The target was an outer membrane protein beta-barrel domain-containing protein from Flavobacteriaceae.

Target sequence: MKKLLVIAALAFAGLGVVNAQEGSFNGGVNVGFPTGDTSDVSSFAMSVEANYLFDVSETFKVGPSISYLHYFGKDIEINGFGTIEVKDSGFLPVAAAARFVASEKFSVGADLGYGIGISPSGQEGAFYYRPMIGYSVSENVMLQATYTGMSKNSNTVSNFGVGAMFAL

Starting minibinder sequence: SEKEEIKKYFKIFYILARQYGFSDEEIFEMFELAKKEGEDDDVAAFRAFFKKKGVDDPDQFLIFFAFFKKHPKELDEFLKSQ

Backbone model:
């Protein structure tokens, strides 16, 4: 697994060398609302992210992405039996990000990769995917709406999020 | 429906147990404990799974165990569908 991630990162760096080698470093923060089965065990999600996007063409950017994704656990009441306190979950997604600049203000894209399980101890990782749309409010700030999914076997952890990306 | 809500709690337990690093085999073992007759030893065995993992409050998961024992038909159906 780690060797494949390193190989993917080197391949993306190589693609950057072939092009004009211009790129942008971006950081962001997001808040998320758990969806589907995840809403039964988590009340809220937050993430911080960084990426470096190489300008492959005038409208297309691609590059590595890393983030920390945190799901806050919620109390679960079982009628007549009691209440369970669910622990928070933490993940470290490592991904390739792709962005299509649809207009001066609008971008669409996705991040694809692997969400490494960080906490609680024993948390398994999963395939990570995050389609997004972005609206640039300035040269340096883009608002974004995201759907984040992590799937392994038949289980999906997911949220719908909003956030801001900052050119750094 | 009530049956779907009952199965939802079985799925929630599965999700939480995976969070603590239990394998599928261990999780099915815990479900199977709830189907057995031998109640004193069964509660201690179930609690021991969580104590072994070092869970801060293992007794809270006895809430799930009590729930499983109250719904044996639905639990059996859930396990067969997996």
């Amino acid at each position: 697994m780690k060797k494949l991630l390193v190989i993917a990162a080197l391949a993306f760096a190589g693609l950057g060398v072939v092009n004009a080698q211009e790129g942008s470093f971006n950081g962001g923060v997001n808040v998320g609302f758990p969806t589907g089965d995840t809403s039964d065990v988590s009340s809220f999600a937050m993430s911080v992210e960084a990426n470096y996007l190489f300008d492959v063409s005038e409208t297309f950017k691609v590059g590595p992405s890393i983030s920390y994704l945190h799901y806050f656990g919620k109390d679960i009441e079982i009628n007549g039996f009691g209440t369970i306190e669910v622990k928070d979950s933490g993940f470290l997604p490592v991904a390739a990000a792709a962005r299509f600049v649809a207009s001066e203000k609008f971008s669409v894209g996705a991040d694809l990769g692997y969400g490494i399980g960080i906490s609680p101890s024993g948390q398994e990782g999963a395939f990570y995917y995050r389609p997004m749309i972005g609206y640039s409010v300035s040269e340096n700030v883009m608002l974004q709406a995201t759907y984040t999914g992590m799937s392994k076997n038949s289980n999906t952890v997911s949220n719908f999020g909003v956030g801001a990306m900052f050119a750094l | 429906s009530e049956k779907e809500e009952i199965k939802k709690y079985f799925k929630i337990f599965y999700i939480l147990a995976r969070q603590y690093g239990f394998s599928d085999e261990e999780i099915f073992e815990m479900f199977e404990l709830a189907k057995k007759e031998g109640e004193d030893d069964d509660v201690a065995a179930f609690r021991a799974f969580f104590k072994k993992k070092g869970v801060d409050d293992p007794d809270q998961f006895l809430i799930f165990f009590a729930f499983f024992k109250k719904h044996p038909k639905e639990l059996d159906e859930f396990l067969k569908s997996q």

All structures and binding outcomes described here were computed predictions, not measurements.

## Variant 1

R18F+Y20V+F64Y was a far poorer predicted binder than its parent, the starting design. In the parent, R18 and Y20 of helix 1 only grazed the target, whereas F64 of helix 4 lay against target I78 and I84. The variant could not be placed reliably, so its contacts were unknown. A hydroxyl at position 64 may have suited those nonpolar partners poorly, but the helix 1 edits could also have been responsible.

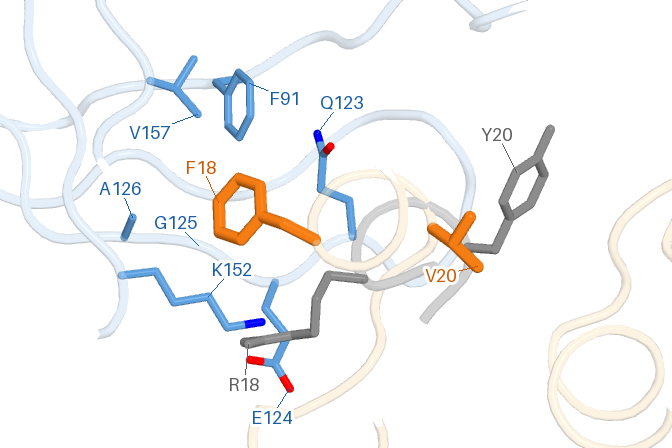
R18F and Y20V near target Q123, E124 and K152, with old side chains in gray, new ones in orange and target residues in blue. These views use one predicted model apiece and draw its polar contacts as dashes; a bond that most other predictions lack is treated as absent in the text.

## Variant 2

Q19A+D56K+I63F ranked far lower than the parent. Binder Q19 had made marginal contact around target V86 and S89, and D56, in a loop, had no consistent partner. I63 in helix 4 had nestled against target F81, G82 and I84, where a rigid ring might have been too bulky. No dependable binding geometry emerged to test that inference.

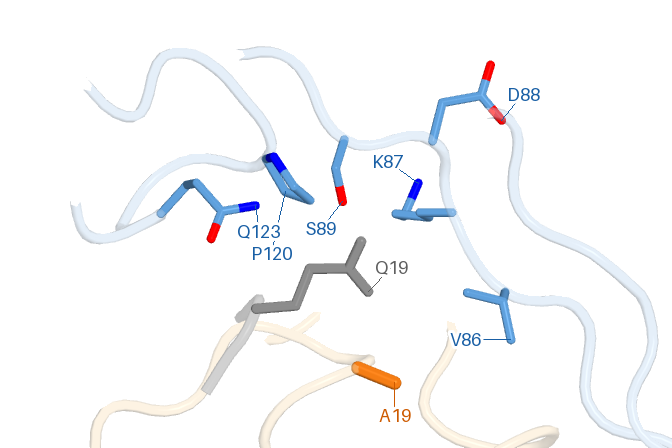
Q19A near target V86, K87 and S89, with the variant superimposed on the parent's pose.

## Variant 3

K11R+L16F+Q19Y, all in helix 1, was predicted to weaken binding. R11 preserved the salt bridge to target D37 but lost the lysine's packing against it. F16 retained target V86 and no longer met V41. Y19 engaged the target more than glutamine had, hydrogen-bonding to S89 and Q123 and resting against S89 and V157. Elsewhere, binder R18 gained a hydrogen bond to the target K152 backbone, and binder K53 paired with target E124. These gains apparently did not offset the poorer fit around target D37 and V41.

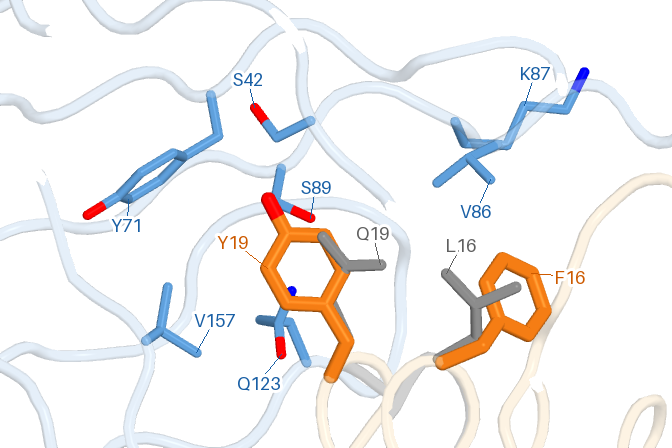
Q19Y and L16F near target V86, S89 and V157, with the parent superimposed on the new pose.

## Variant 4

F10M+I15M scored about level with the parent and was not retained. Both edits lay in helix 1, where position 10 had no persistent target contact with either side chain. I15 had touched target D37 and V41, while M15 kept only D37. Exchanging one hydrophobic residue for another seemed tolerated here.

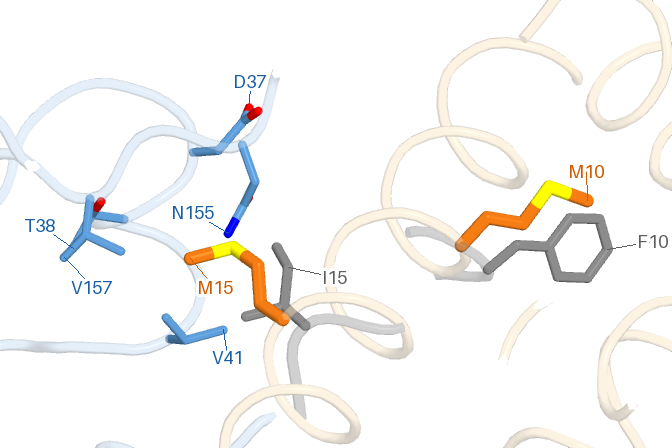
I15M and F10M, shown with target D37, T38 and V41.

## Variant 5

I15K+Y20F+A66N was markedly inferior by the score, and its placement on the target was uncertain. Lysine at position 15 could in principle have paired with target D37, but it also put a charge where isoleucine had covered target V41. Y20F removed a hydroxyl from a residue that only brushed target K87 and S121. A66N introduced a larger, polar group where helix 4 had met target F81. Either loss of nonpolar surface could have contributed.

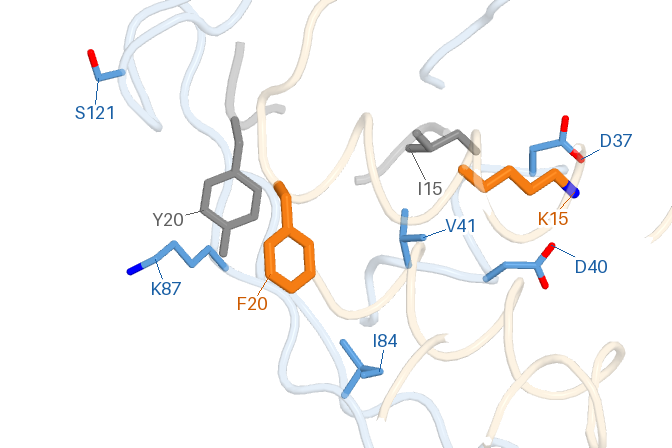
Y20F and I15K near target D37, V41, K87 and S121, with the variant overlaid on the parent's pose.

## Variant 6

With Y14E+A66N+F68M, the design scored far below the parent. Neither binder Y14 in helix 1 nor F68 in helix 4 had held a steady contact with the target, and the variant yielded no trustworthy pose. Suspicion therefore fell on A66N, next to target F81, although the other edits might have disturbed the binder's own fold.

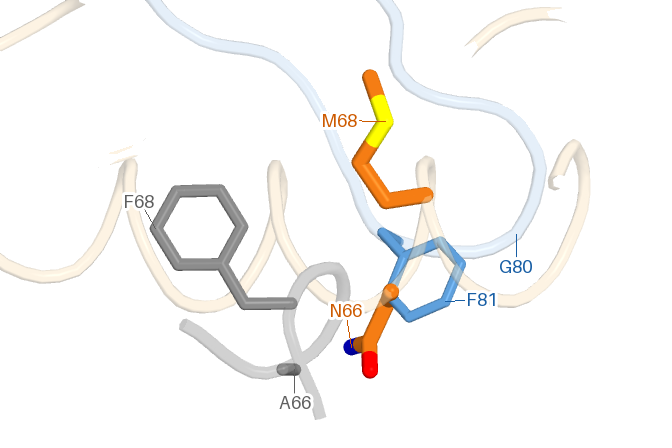
A66N and F68M, shown with target G80 and F81, with the variant overlaid on the parent's pose.

## Variant 7

L16I+A66N+F68M was a much poorer predicted binder, again without a reliable pose. Binder L16 had contacted target V41 and V86, and isoleucine preserved its size and hydrophobicity while moving the branch point. The recurrence of A66N in heavily penalized variants suggested that the ring of target F81 disfavored a polar neighbor, though that edit was never tested alone.

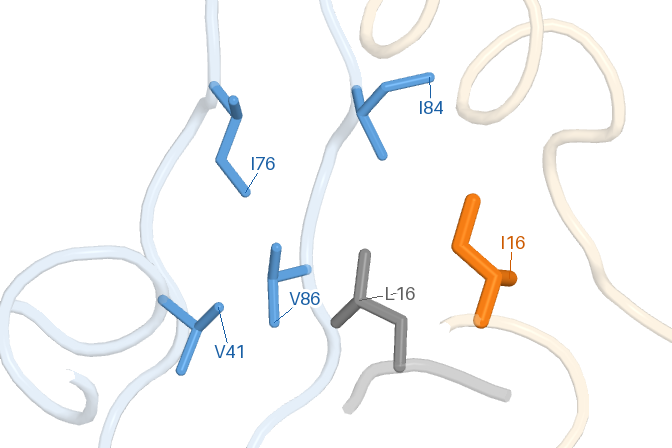
L16I near target V41, I76, I84 and V86, with the variant superimposed on the parent's pose.

## Variant 8

I15M+L16I+F67M was predicted to strengthen binding and became the parent. M15 spanned target D37, T38 and V41, adding T38 to the partners of isoleucine. I16 kept target V86 but gave up V41, and M67 in helix 4 lay against target I78 and F81, as phenylalanine had. Binder E5 and Y9 gained hydrogen bonds to target N79, the latter through the target backbone, and binder Y14 settled against target N155.

Flexible methionines may have let both helices seat more closely. I15M had brought no gain alongside F10M, however, and no edit could be credited individually. The result also made L16I a less likely cause of the drop in variant 7.

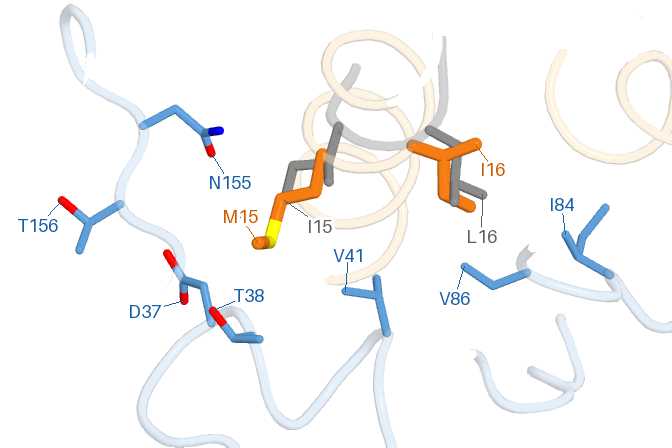
I15M and L16I near target D37, T38, V41 and V86.

## Variant 9

M15S+I16T+Q60E ranked much lower than the new parent, and the binder shifted on the target. S15 kept target D37 and hydrogen-bonded to target D40 but lost T38 and V41, while T16 only skimmed target V41 and V86. In helix 4, E60 traded glutamine's hydrogen bond to the target E85 backbone for contact with I84 and a salt bridge to K87.

Binder K53 and G54 found new polar partners, but binder K8 lost its salt bridge to target D40, and K11 lost its packing against target D37. Small polar side chains probably covered the target's valines too poorly to hold helix 1 in place.

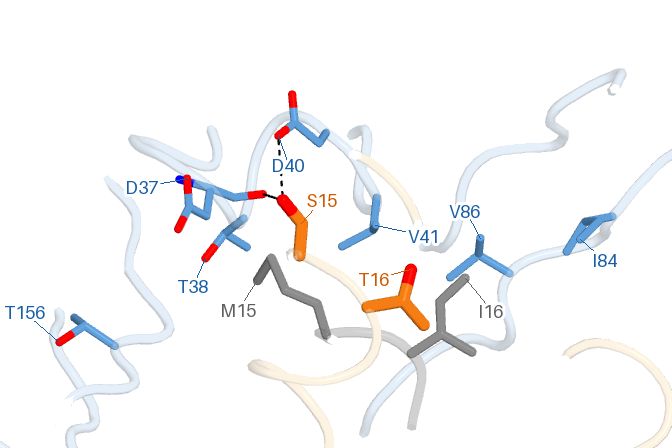
M15S and I16T near target D37, D40, V41 and V86.

## Variant 10

D40K+K51E+F61Y was superior by the score and replaced the parent. Binder positions 40, in a loop, and 51, in helix 3, had no lasting target contact before or after their charges were reversed. Y61 in helix 4 made a glancing contact with target I84 that phenylalanine had not. These contacts did not explain the gain, which may have arisen within the binder.

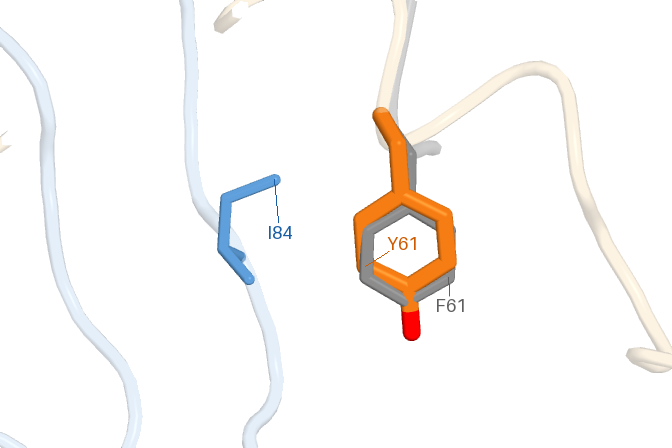
F61Y beside target I84.

## Variant 11

Y61L+I63F, both in helix 4, scored below the parent. L61 lost the faint contact with target I84. Whereas I63 had touched target I78, F81, G82 and I84, F63 reached only I78 and F81. Binder Q60 gained contact with target I84, but F64 parted from target I78, A66 from target F81, and Y9 from the target E77 backbone. Together with variant 2, this suggested that a ring at position 63 held the helix away from the hydrophobic patch.

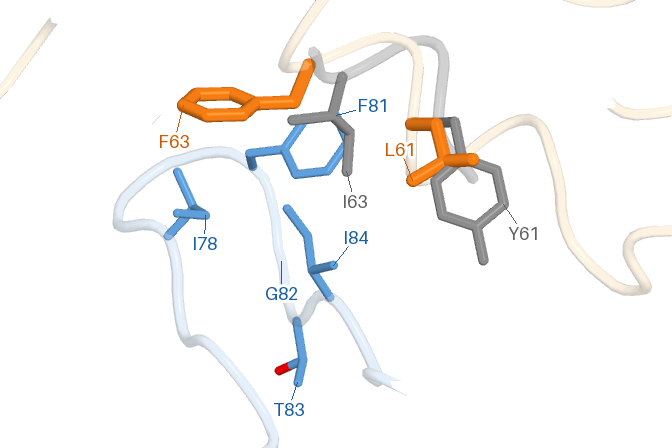
I63F and Y61L near target I78, F81, G82 and I84.

## Variant 12

D41E+R47K+A66D was a poorer predicted binder than the parent. The conservative edits at binder positions 41, in a loop, and 47, in helix 3, stayed clear of the target. D66 lost alanine's contact with target F81, binder I63 withdrew from target G82 and I84, and Y9 lost its bond to the target E77 backbone. Binder K11 gained a hydrogen bond to the target S154 backbone. As with asparagine, a polar group at position 66 seemed ill matched to the aromatic ring opposite.

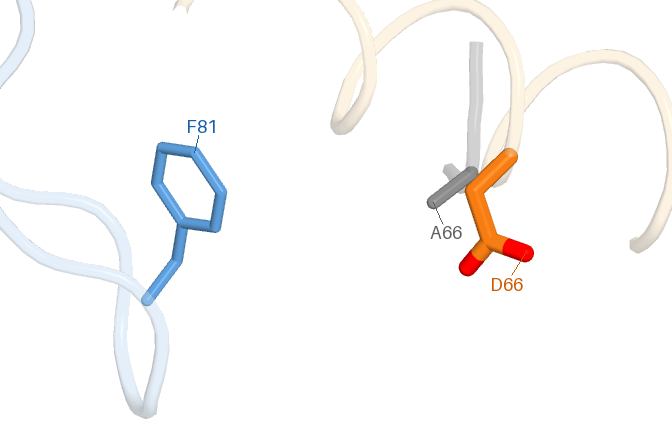
A66D beside target F81.

## Variant 13

Y14E+Q19R+K69R left the ranking essentially unchanged, and the parent was kept. E14 lost tyrosine's hydrogen bond to target S154 and its contact with N155. In this parent, Q19 hydrogen-bonded to target S89 and the K87 backbone. R19 preserved the backbone bond, bonded to target S42 instead of S89, and lay along V86, S89 and P120. Position 69 in helix 4 remained out of contact.

Binder R18 gained a hydrogen bond to target N155, leaving both its salt bridge with target E124 and the like charge of K152. Binder Y9 gained a hydrogen bond to target N79. Gains and losses may have roughly cancelled.

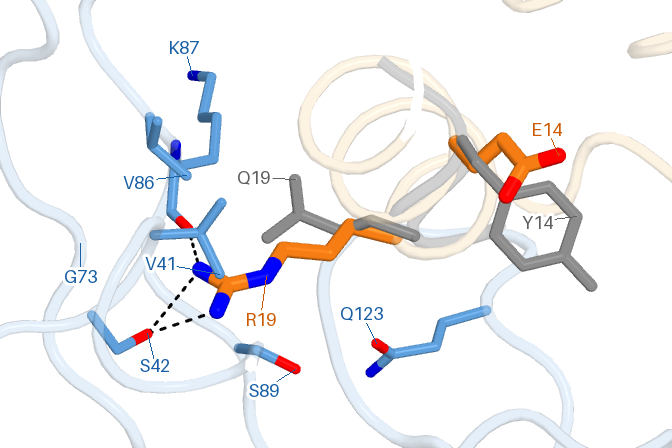
Q19R and Y14E, shown with target S42, V86, K87 and S89.

## Variant 14

I12F+Q19N+D56I was predicted to weaken binding sharply, and no credible pose was obtained. Binder I12 in helix 1 had fitted against target D40, V41 and I76, where phenylalanine may have been too large. Asparagine, one methylene shorter than glutamine, may have fallen short of target K87 and S89. Binder D56 had only brushed target K87. The individual effects could not be separated.

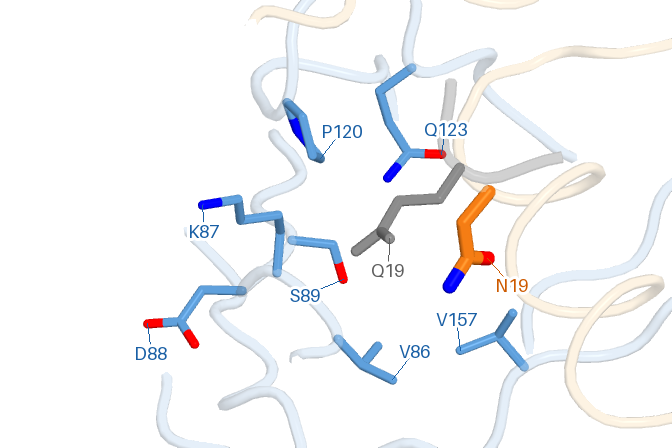
Q19N near target K87, S89 and P120.

## Variant 15

Y14A+K69R ranked higher than the parent and was carried forward. A14 gave up the contacts with target S154 and N155, and R69, like the lysine before it, did not engage the target. Binder R18 again hydrogen-bonded to target N155 and left E124 and K152, while Q19 lost its packing against target K87.

Removing the tyrosine may have made room for R18. The same rearrangement and K69R had appeared without a gain in variant 13, so the difference presumably lay in alanine rather than glutamate at position 14, in keeping Q19, or both.

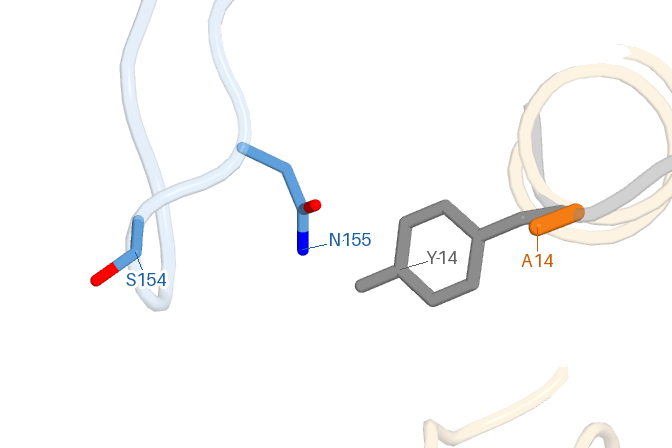
Y14A beside target S154 and N155.

## Final design and target preferences

Variant 15 was the best design overall. It combined I15M+L16I+F67M, D40K+K51E+F61Y and Y14A+K69R, ranked far above the starting design, and had a confidently predicted interface.

Final sequence: SEKEEIKKYFKIFAMIARQYGFSDEEIFEMFELAKKEGEKDDVAAFRAFFEKKGVDDPDQYLIFFAMFRKHPKELDEFLKSQ

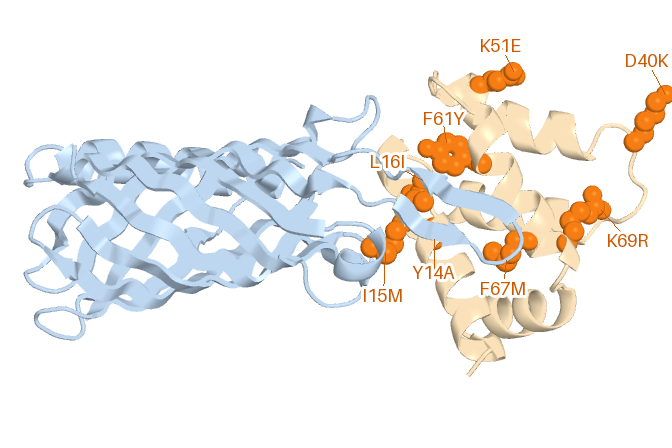
The final complex, with the target in pale blue, the binder in pale orange and side chains differing from the start as orange spheres.

The predictions favored an interface carried by binder helices 1 and 4. In helix 1, aliphatic I12, M15 and I16 together covered target V41, I76 and V86, while binder K8 and K11 formed salt bridges with target D40 and D37. Polar contacts bordered this core: binder E5 and Y9 bonded to target N79 and the E77 backbone, R18 to target N155, and Q19 to target K87, S89 and Q123. Position 19 appeared to suit a long, flexible hydrogen-bonding side chain, and position 14 needed no target contact.

In helix 4, the predictions favored nonpolar I63, F64, A66 and M67 against the patch formed by target I78, F81 and I84. Binder K70 also lay against F81, and Q60 bonded to the target E85 backbone.

The predictions disfavored variants with phenylalanine at binder positions 12, 16 or 63, polar residues at 15, 16 or 66, or shortened side chains at 19. Because edits were always combined, these preferences remained inferences, but new polar contacts did not appear to compensate for lost hydrophobic fit.